# Side-chain changes in a nanobody against a DUF1878 family protein

The target is a DUF1878 family protein from Bacillaceae: MEAIHKRLDKIEFHMRLLAKMKEEGEYPFYRMVIEQGLTEEELIEVYKLCAEVNKKMHEQVEEGLLSRSSLLTHFVGMLNIKLDPLSTIRAIQAQEKLYQELMETLLKVSPYR

The starting nanobody, numbered sequentially along the chain, is: EVQLVESGGGLVQPGGSLTLSCAASGFTVSDATMAWYRQAPGKKRELVAFIHAIGVTEYMDSVKGRFTISRDNAKNSVYLQMNSLRAEDTAVYYCAADVPSEKGLSWGQGTLVTVSS

The two are predicted to dock like this:
């Protein structure tokens, strides 16, 4: 019979292996969520931010006044502090097809080449 | 194989209501972001509403407050409840899925909604 702390260590190790099985694969953003320790509520707020900035982008396009830097400023300014902005933009771009256009737009603001 | 089958389109008077359904197979709807798009004659296809796998919903401004996207995990289906319909809501409505194992969005064949007196 294994001691409790050994069972917890094995579970934590298996969680790390599971995250690696997803690295650069189908779910790079979920991997970041796990590795940075986001709660479900924190993930929901990231998706709400994506939706709000995406809506703003489409409004600006319809008005002919697209400002990529204002969209990036909004996204970075409201993004959860556990998440690196550039890495998060790239991970969401790779995982979330509905936000692919938004993330491409944010990446065209090259303060982070 | 991923398949999406829309139903519920038809002719309705202005101010009326309609419920669109999208039956999914080949994946679990709660594992995907599900969306409704529409394409009016002579216009580009546009996003109407979506629901993320984690339950976050969003709507285009012109339908907000009138349309509701929802899902029924037991039936593996997604719905668009459309209320207070207007002539400008006339379009072919498409169900779409962002299934993580697929390279692109998966699409249904569309269902026609006509709002006319």
């Amino acid at each position: 019979m294994e001691a409790i702390h050994k069972r917890l260590d094995k579970i934590e190790f298996h969680m790390r292996l599971l995250a690696k099985m997803k690295e650069e694969g189908e779910y790079p953003f979920y991997r970041m969520v796990i590795e940075q320790g986001l709660t479900e509520e924190e993930l929901i707020e990231v998706y709400k931010l994506c939706a709000e900035v995406n809506k703003k982008m489409h409004e600006q396009v319809e008005e002919g006044l697209l400002s990529r830097s204002s969209l990036l400023t909004h996204f970075v300014g409201m993004l959860n502090i556990k998440l690196d902005p550039l890495s998060t933009i790239r991970a969401i771009q790779a995982q979330e097809k509905l936000y692919q256009e938004l993330m491409e737009t944010l990446l065209k603001v090259s303060p982070y080449r | 194989e991923v398949q999406l089958v829309e139903s519920g389109g038809g002719l309705v008077q202005p101010g009326g209501s309609l419920t669109l359904s999208c039956a999914a197979s080949g994946f679990t709807v709660s594992d995907a972001t599900m969306a409704w798009y529409r394409q009016a004659p002579g216009k580009k296809r546009e996003l109407v509403a979506f629901i993320h796998a984690i339950g976050v919903t969003e709507y285009m401004d012109s339908v907000k407050g009138r349309f509701t996207i929802s899902r029924d995990n037991a039936k593996n289906s997604v719905y668009l409840q459309m209320n207070s319909l207007r002539a400008e809501d006339t379009a072919v409505y498409y169900c779409a899925a962002d299934v993580p194992s697929e390279k692109g969005l998966s699409w249904g064949q569309g269902t026609l909604v006509t709002v006319s007196s």

All structures and binding outcomes here come from computed models of the complex, and none is measured.

## The binder's CDR loops

The Ser101Asn change in CDR3 is predicted to be neutral for binding. Both side chains are small and polar, and neither gives the nanobody a reliable placement on the target. The starting design remains the parent sequence, the best so far and the basis for the next trial.

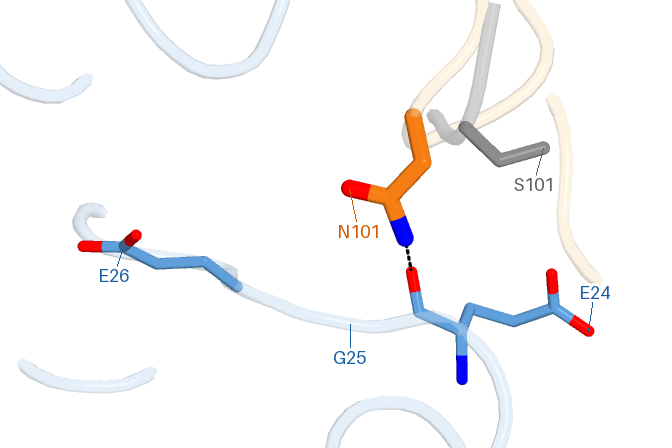
Ser101Asn near target Glu24, Gly25 and Glu26, with the old binder overlaid on the new pose (old side chain gray, new one orange, target residues blue). Only one of the repeated predictions is pictured each time, with dashes for its possible hydrogen bonds; the discussion ignores those that don't recur across predictions.

For the variant combining His52Pro in CDR2 with Ser101Gly and Leu105Phe in CDR3, the predicted result is a loss of binding relative to the parent sequence. Proline restricts a backbone and glycine loosens it, but with the docking uncertain, no contact explains the loss.

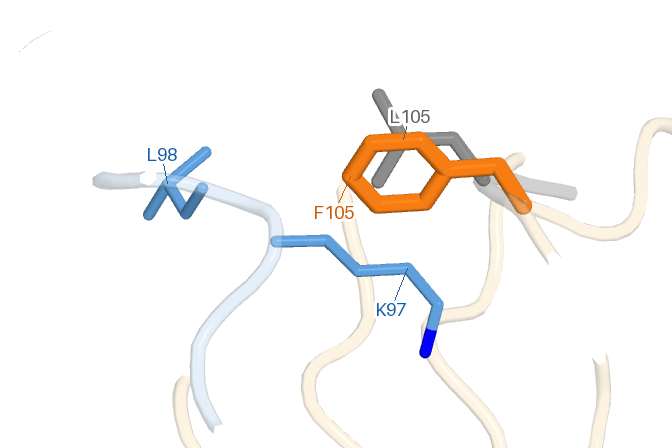
Leu105Phe with target Lys97 and Leu98.

Predicted binding after Ser101Thr is about unchanged. The threonine only grazes target Gly25, so its extra methyl group appears to add little, and the parent sequence stays.

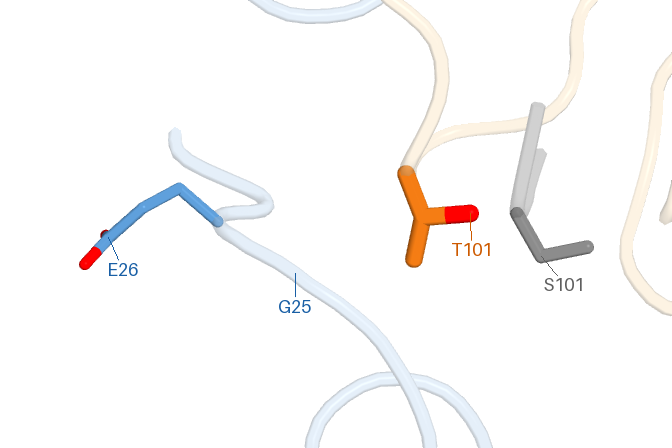
Ser101Thr with target Gly25 and Glu26.

Here's what His52Leu and Ile54Phe in CDR2 do together with Pro100Met in CDR3: they lower predicted affinity. All the new side chains are hydrophobic, yet the binder still has no dependable position, and the loss cannot be assigned to any one of them.

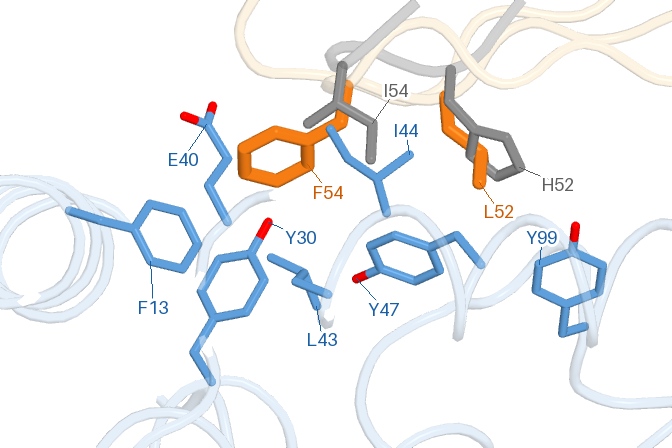
Ile54Phe and His52Leu among target residues including Phe13, Tyr30, Tyr47 and Tyr99.

The combination of Thr33Val, Ile54Thr and Leu105Ser, one change in each CDR, is predicted to hurt binding. It removes a hydroxyl from CDR1 and makes the other loops more polar, but the model is too uncertain to show which matters. The starting design is still the parent sequence.

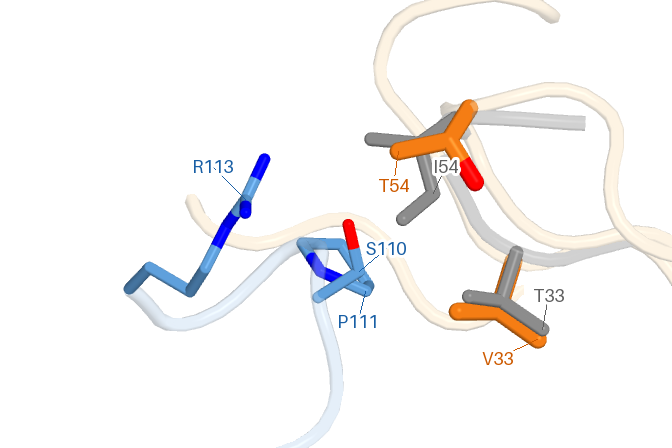
Ile54Thr and Thr33Val with target Ser110, Pro111 and Arg113, the old binder overlaid on the new pose.

## Binder positions 30, 56 and 98

With Ser30Asp in CDR1, Val56Ile in CDR2 and Asp98Asn in CDR3, the computed result is a large gain in binding over the parent sequence. The complex now has a well-defined arrangement. Binder Asp30 forms a salt bridge and a backbone hydrogen bond with target Lys20, while binder Ile56 lies against a hydrophobic helical patch made of target Leu43, Ile44 and Tyr47.

Binder Asn98 hydrogen-bonds to target Lys97 and the backbone of Gln95, and rests against Lys97 and Leu98. Each new side chain plausibly suits its surroundings, so this trial alone cannot divide the credit. All three are carried forward.

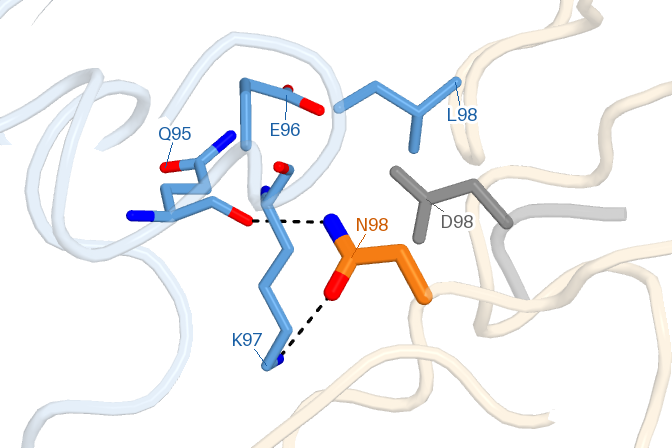
Asp98Asn with target Gln95, Glu96, Lys97 and Leu98.

Predicted binding after the reversal Asn98Asp is sharply reduced. Aspartate gains a salt bridge to target Lys97, but loses the hydrogen bond to the Gln95 backbone and puts a negative charge near Glu96. Binder Thr33 also loses its hydrogen bond to that glutamate.

This isolates position 98 as a contributor to the previous gain, and asparagine stays. The likely reason is that its amide can donate a hydrogen bond to a backbone carbonyl, which a carboxylate cannot, and does not repel target Glu96.

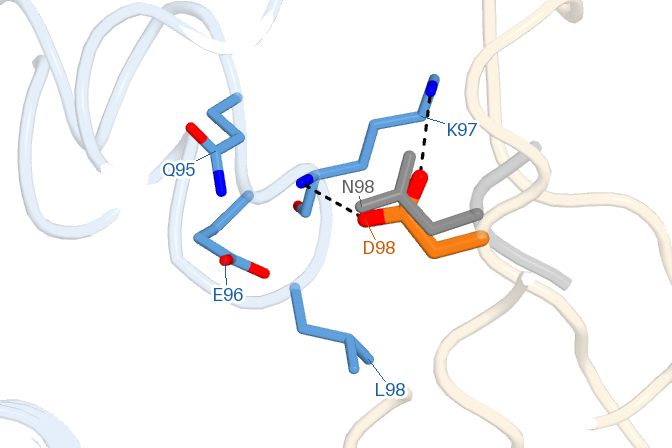
Asn98Asp with the target stretch from Gln95 to Leu98.

Here's what Asp30Phe does to this binder: it greatly lowers predicted affinity. The salt bridge and backbone hydrogen bond to target Lys20 disappear, and the ring finds no lasting partner. Neighboring binder Asp31 also loses its salt bridge to target Lys22. These lysines appear to favor acidic partners over a bulky hydrophobe, and Asp30 is retained.

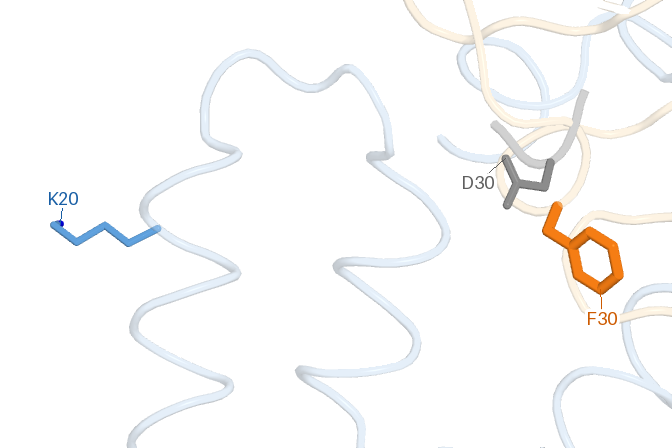
Asp30Phe with target Lys20.

## Around binder positions 31 and 54

The Ile54Gln change is predicted to hurt binding badly. In the parent sequence, Ile54 nestles against target Arg16, Leu17 and Tyr30; with glutamine, the binder no longer docks reliably. A polar amide is probably a poor substitute for a hydrocarbon against the leucine and the aromatic ring.

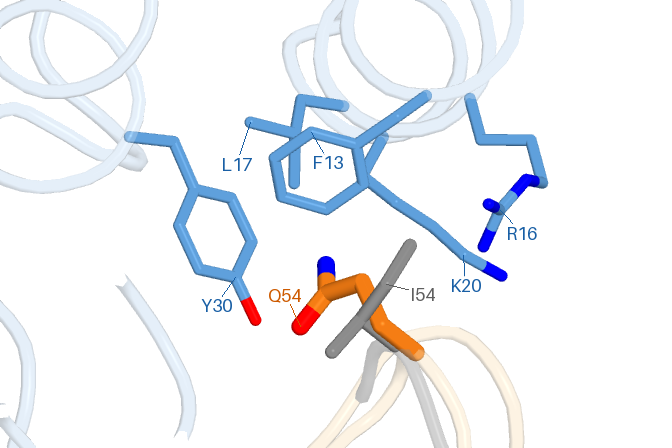
Ile54Gln overlaid on the earlier design's pose, with target Phe13, Arg16, Leu17, Lys20 and Tyr30.

For the CDR1 variant Asp31Glu, the modelled result is a large loss of binding relative to the parent sequence. Glutamate keeps the salt bridge to target Lys22 and the backbone hydrogen bond to Tyr27, but neither it nor binder Asp30 now forms a salt bridge with target Lys20. The CDR2 contacts shift too. Since the charge is the same, the extra methylene presumably spoils the geometry.

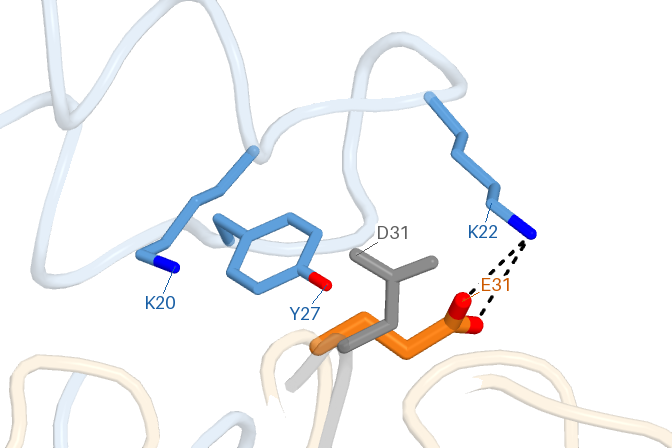
Asp31Glu with target Lys20, Lys22 and Tyr27.

Expected binding after Ile54Val, Glu58Asp and Pro100Ser together is much reduced. Besides the Ile54 contacts, the parent sequence has Glu58 of CDR2 against target Tyr47, and Pro100 of CDR3 against target Glu26 and Tyr27. The variant has no trustworthy placement. Shorter side chains or a looser CDR3 could be responsible, but the trial does not separate them.

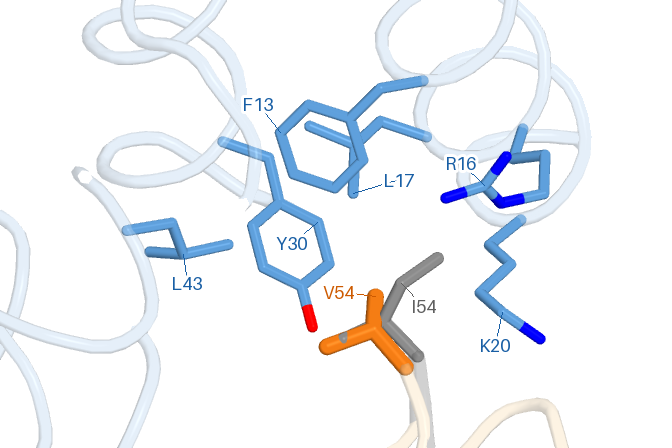
Ile54Val among target residues including Phe13, Leu17, Tyr30 and Leu43.

Here's what Ile54Leu does on its own: it lowers predicted affinity steeply. The defined fit against target Arg16, Leu17 and Tyr30 again gives way to uncertain docking. Leucine matches isoleucine in size and is similarly hydrophobic, which suggests that the site also depends on where the side chain branches. None of the changes in this section is kept.

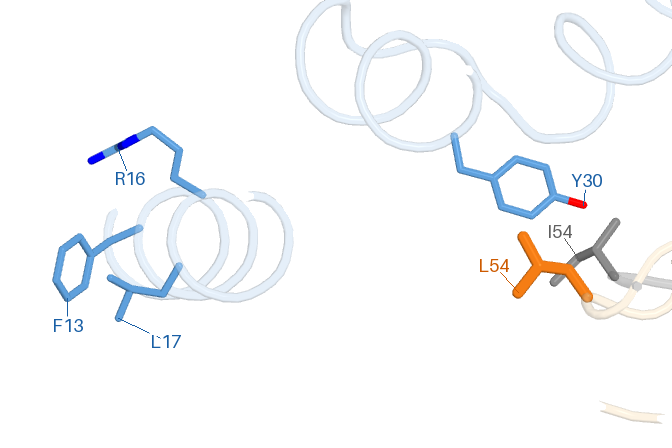
Ile54Leu with target Phe13, Arg16, Leu17 and Tyr30.

## CDR2 and CDR3 at the target's tyrosines and Glu96–Tyr99 loop

The Ala53Val change in CDR2 is predicted to help binding. Alanine reaches only target Tyr27, whereas valine also meets Lys20 and Tyr30, probably filling spare room with its added methyl groups. The hydrogen bond from binder Thr33 to target Glu96 is lost, as is the contact between binder Asn98 and target Leu98, but the trade appears worthwhile. Val53 joins the parent sequence.

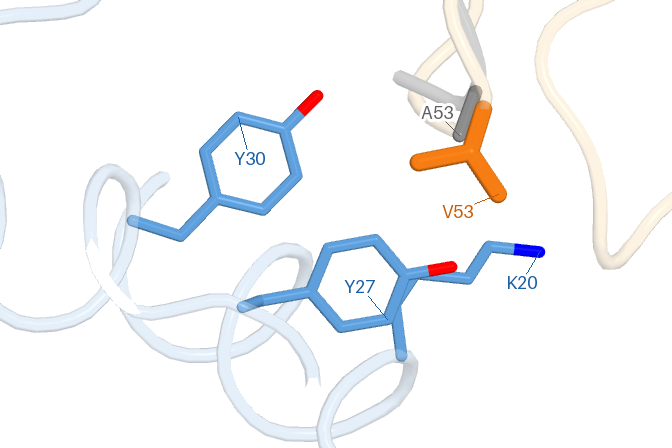
Ala53Val with target Lys20, Tyr27 and Tyr30.

When Asn98Asp is examined on this new background, the result is a large predicted loss of binding. Aspartate again pairs with target Lys97 while giving up the Gln95 backbone and sitting near Glu96. Farther away, binder Asp31 loses its links to target Lys22 and Tyr27. The new salt bridge does not seem to cover these costs, so Asn98 stays.

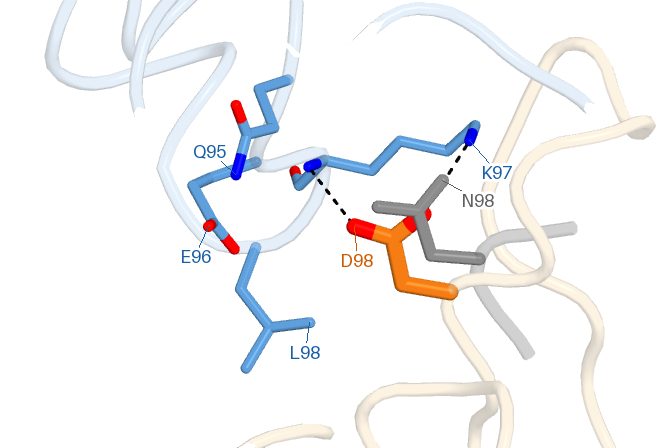
Asn98Asp beside target Gln95, Glu96, Lys97 and Leu98.

Computed binding after His52Tyr in CDR2 is improved. Histidine touches only target Tyr47. The longer tyrosine keeps that contact, extends to target Glu96 and Tyr99, and hydrogen-bonds to Tyr99, so both its reach and its hydroxyl may help. Binder Thr33 regains its hydrogen bond to target Glu96, although binder Val53, Ile54 and Ile56 give up some of their earlier contacts. Tyr52 is carried forward.

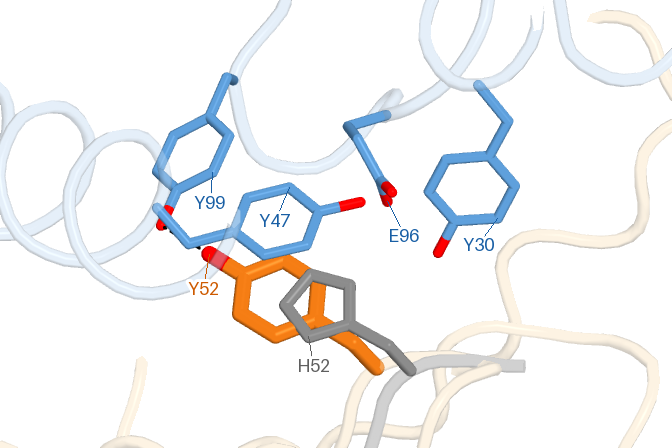
His52Tyr with target Tyr30, Tyr47, Glu96 and Tyr99.

Here's what Phe50Ile, at the start of CDR2, does to this binder: it raises predicted affinity. Phenylalanine lies against target Leu98 and Tyr99, and isoleucine keeps only Leu98. However, binder Val53, Ile54 and Ile56 recover their contacts with target Tyr27, Leu17 and Leu43, respectively.

The smaller side chain may let CDR2 settle more snugly, even though binder Leu47 parts from target Leu98 and binder Pro100 from target Tyr27. Ile50 enters the parent sequence.

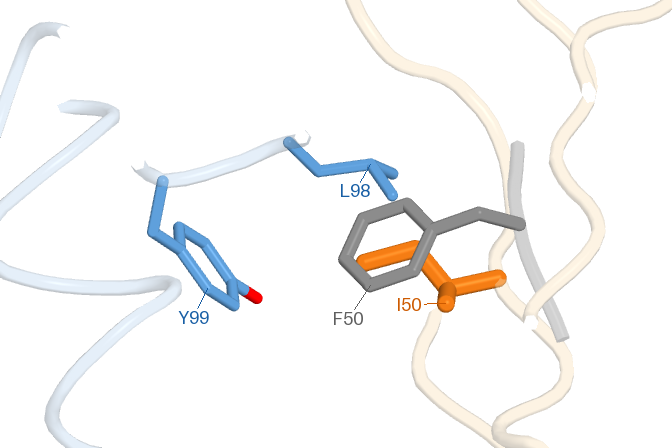
Phe50Ile with target Leu98 and Tyr99.

The combined CDR3 changes Asn98Asp, Glu102Arg and Leu105Phe are predicted to hurt binding. Binder Asp98 once more trades the target Gln95 backbone for a Lys97 salt bridge close to Glu96. Binder Arg102 keeps the backbone hydrogen bond to target Lys97, which needs no particular side chain, while binder Phe105 loses touch with that lysine. The individual effects cannot be separated here, and the set is dropped.

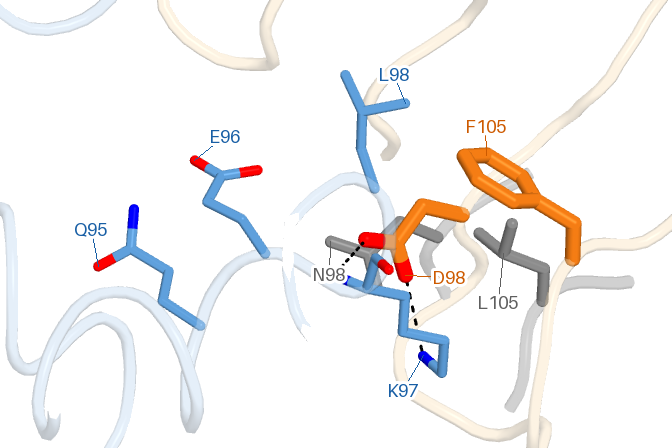
Asn98Asp and Leu105Phe with target Gln95, Glu96, Lys97 and Leu98.

For Leu105Phe alone, the predicted result is a loss of binding relative to the parent sequence. Leucine contacts target Lys97 and Leu98, but phenylalanine retains only Leu98. Binder Thr33 and framework Tyr37 also lose contact with target Leu98, and binder Asp31 loses its salt bridge to target Lys22. The rigid ring may displace the target loop from its other partners. Leu105 stays.

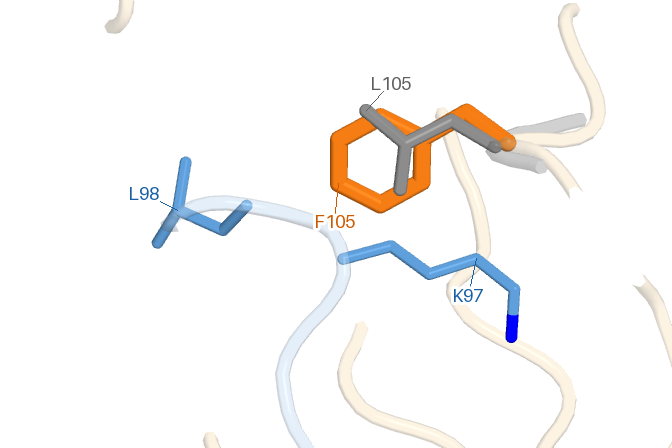
Leu105Phe beside target Lys97 and Leu98.

## What the target wants from a binder

The best design carries Ser30Asp, Phe50Ile, His52Tyr, Ala53Val, Val56Ile and Asp98Asn. It has a confidently modelled interface and is predicted to bind far better than the starting nanobody.

Its sequence is: EVQLVESGGGLVQPGGSLTLSCAASGFTVDDATMAWYRQAPGKKRELVAIIYVIGITEYMDSVKGRFTISRDNAKNSVYLQMNSLRAEDTAVYYCAANVPSEKGLSWGQGTLVTVSS

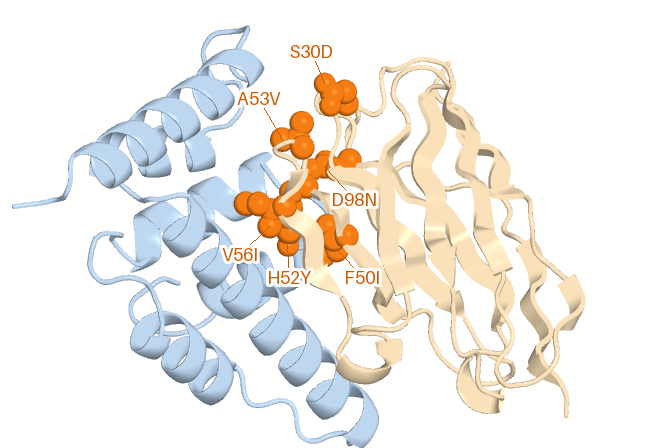
The whole final complex, with the target pale blue, the binder pale orange and the side chains that differ from the start as orange spheres.

In CDR1, the predictions favor short acidic side chains at positions 30 and 31, facing target Lys20 and Lys22. They disfavor phenylalanine at 30 and even the slightly longer glutamate at 31.

In CDR2, they favor closely fitted hydrophobic and aromatic residues: Ile50 against target Leu98, Tyr52 reaching target Tyr47 and Tyr99, and Val53 against target Lys20, Tyr27 and Tyr30. Ile54, which ends up against target Phe13, Leu17 and Tyr30, is strongly preferred to glutamine or leucine. Ile56 covers target Leu43, Ile44 and Tyr47, though its contribution is never tested alone.

In CDR3, the predictions favor a neutral amide at position 98, able to hydrogen-bond along target Gln95 to Lys97, and leucine at 105. The things to avoid here are a negative charge at binder position 98, even when it offers a salt bridge, and the extra bulk of phenylalanine at 105 beside target Leu98.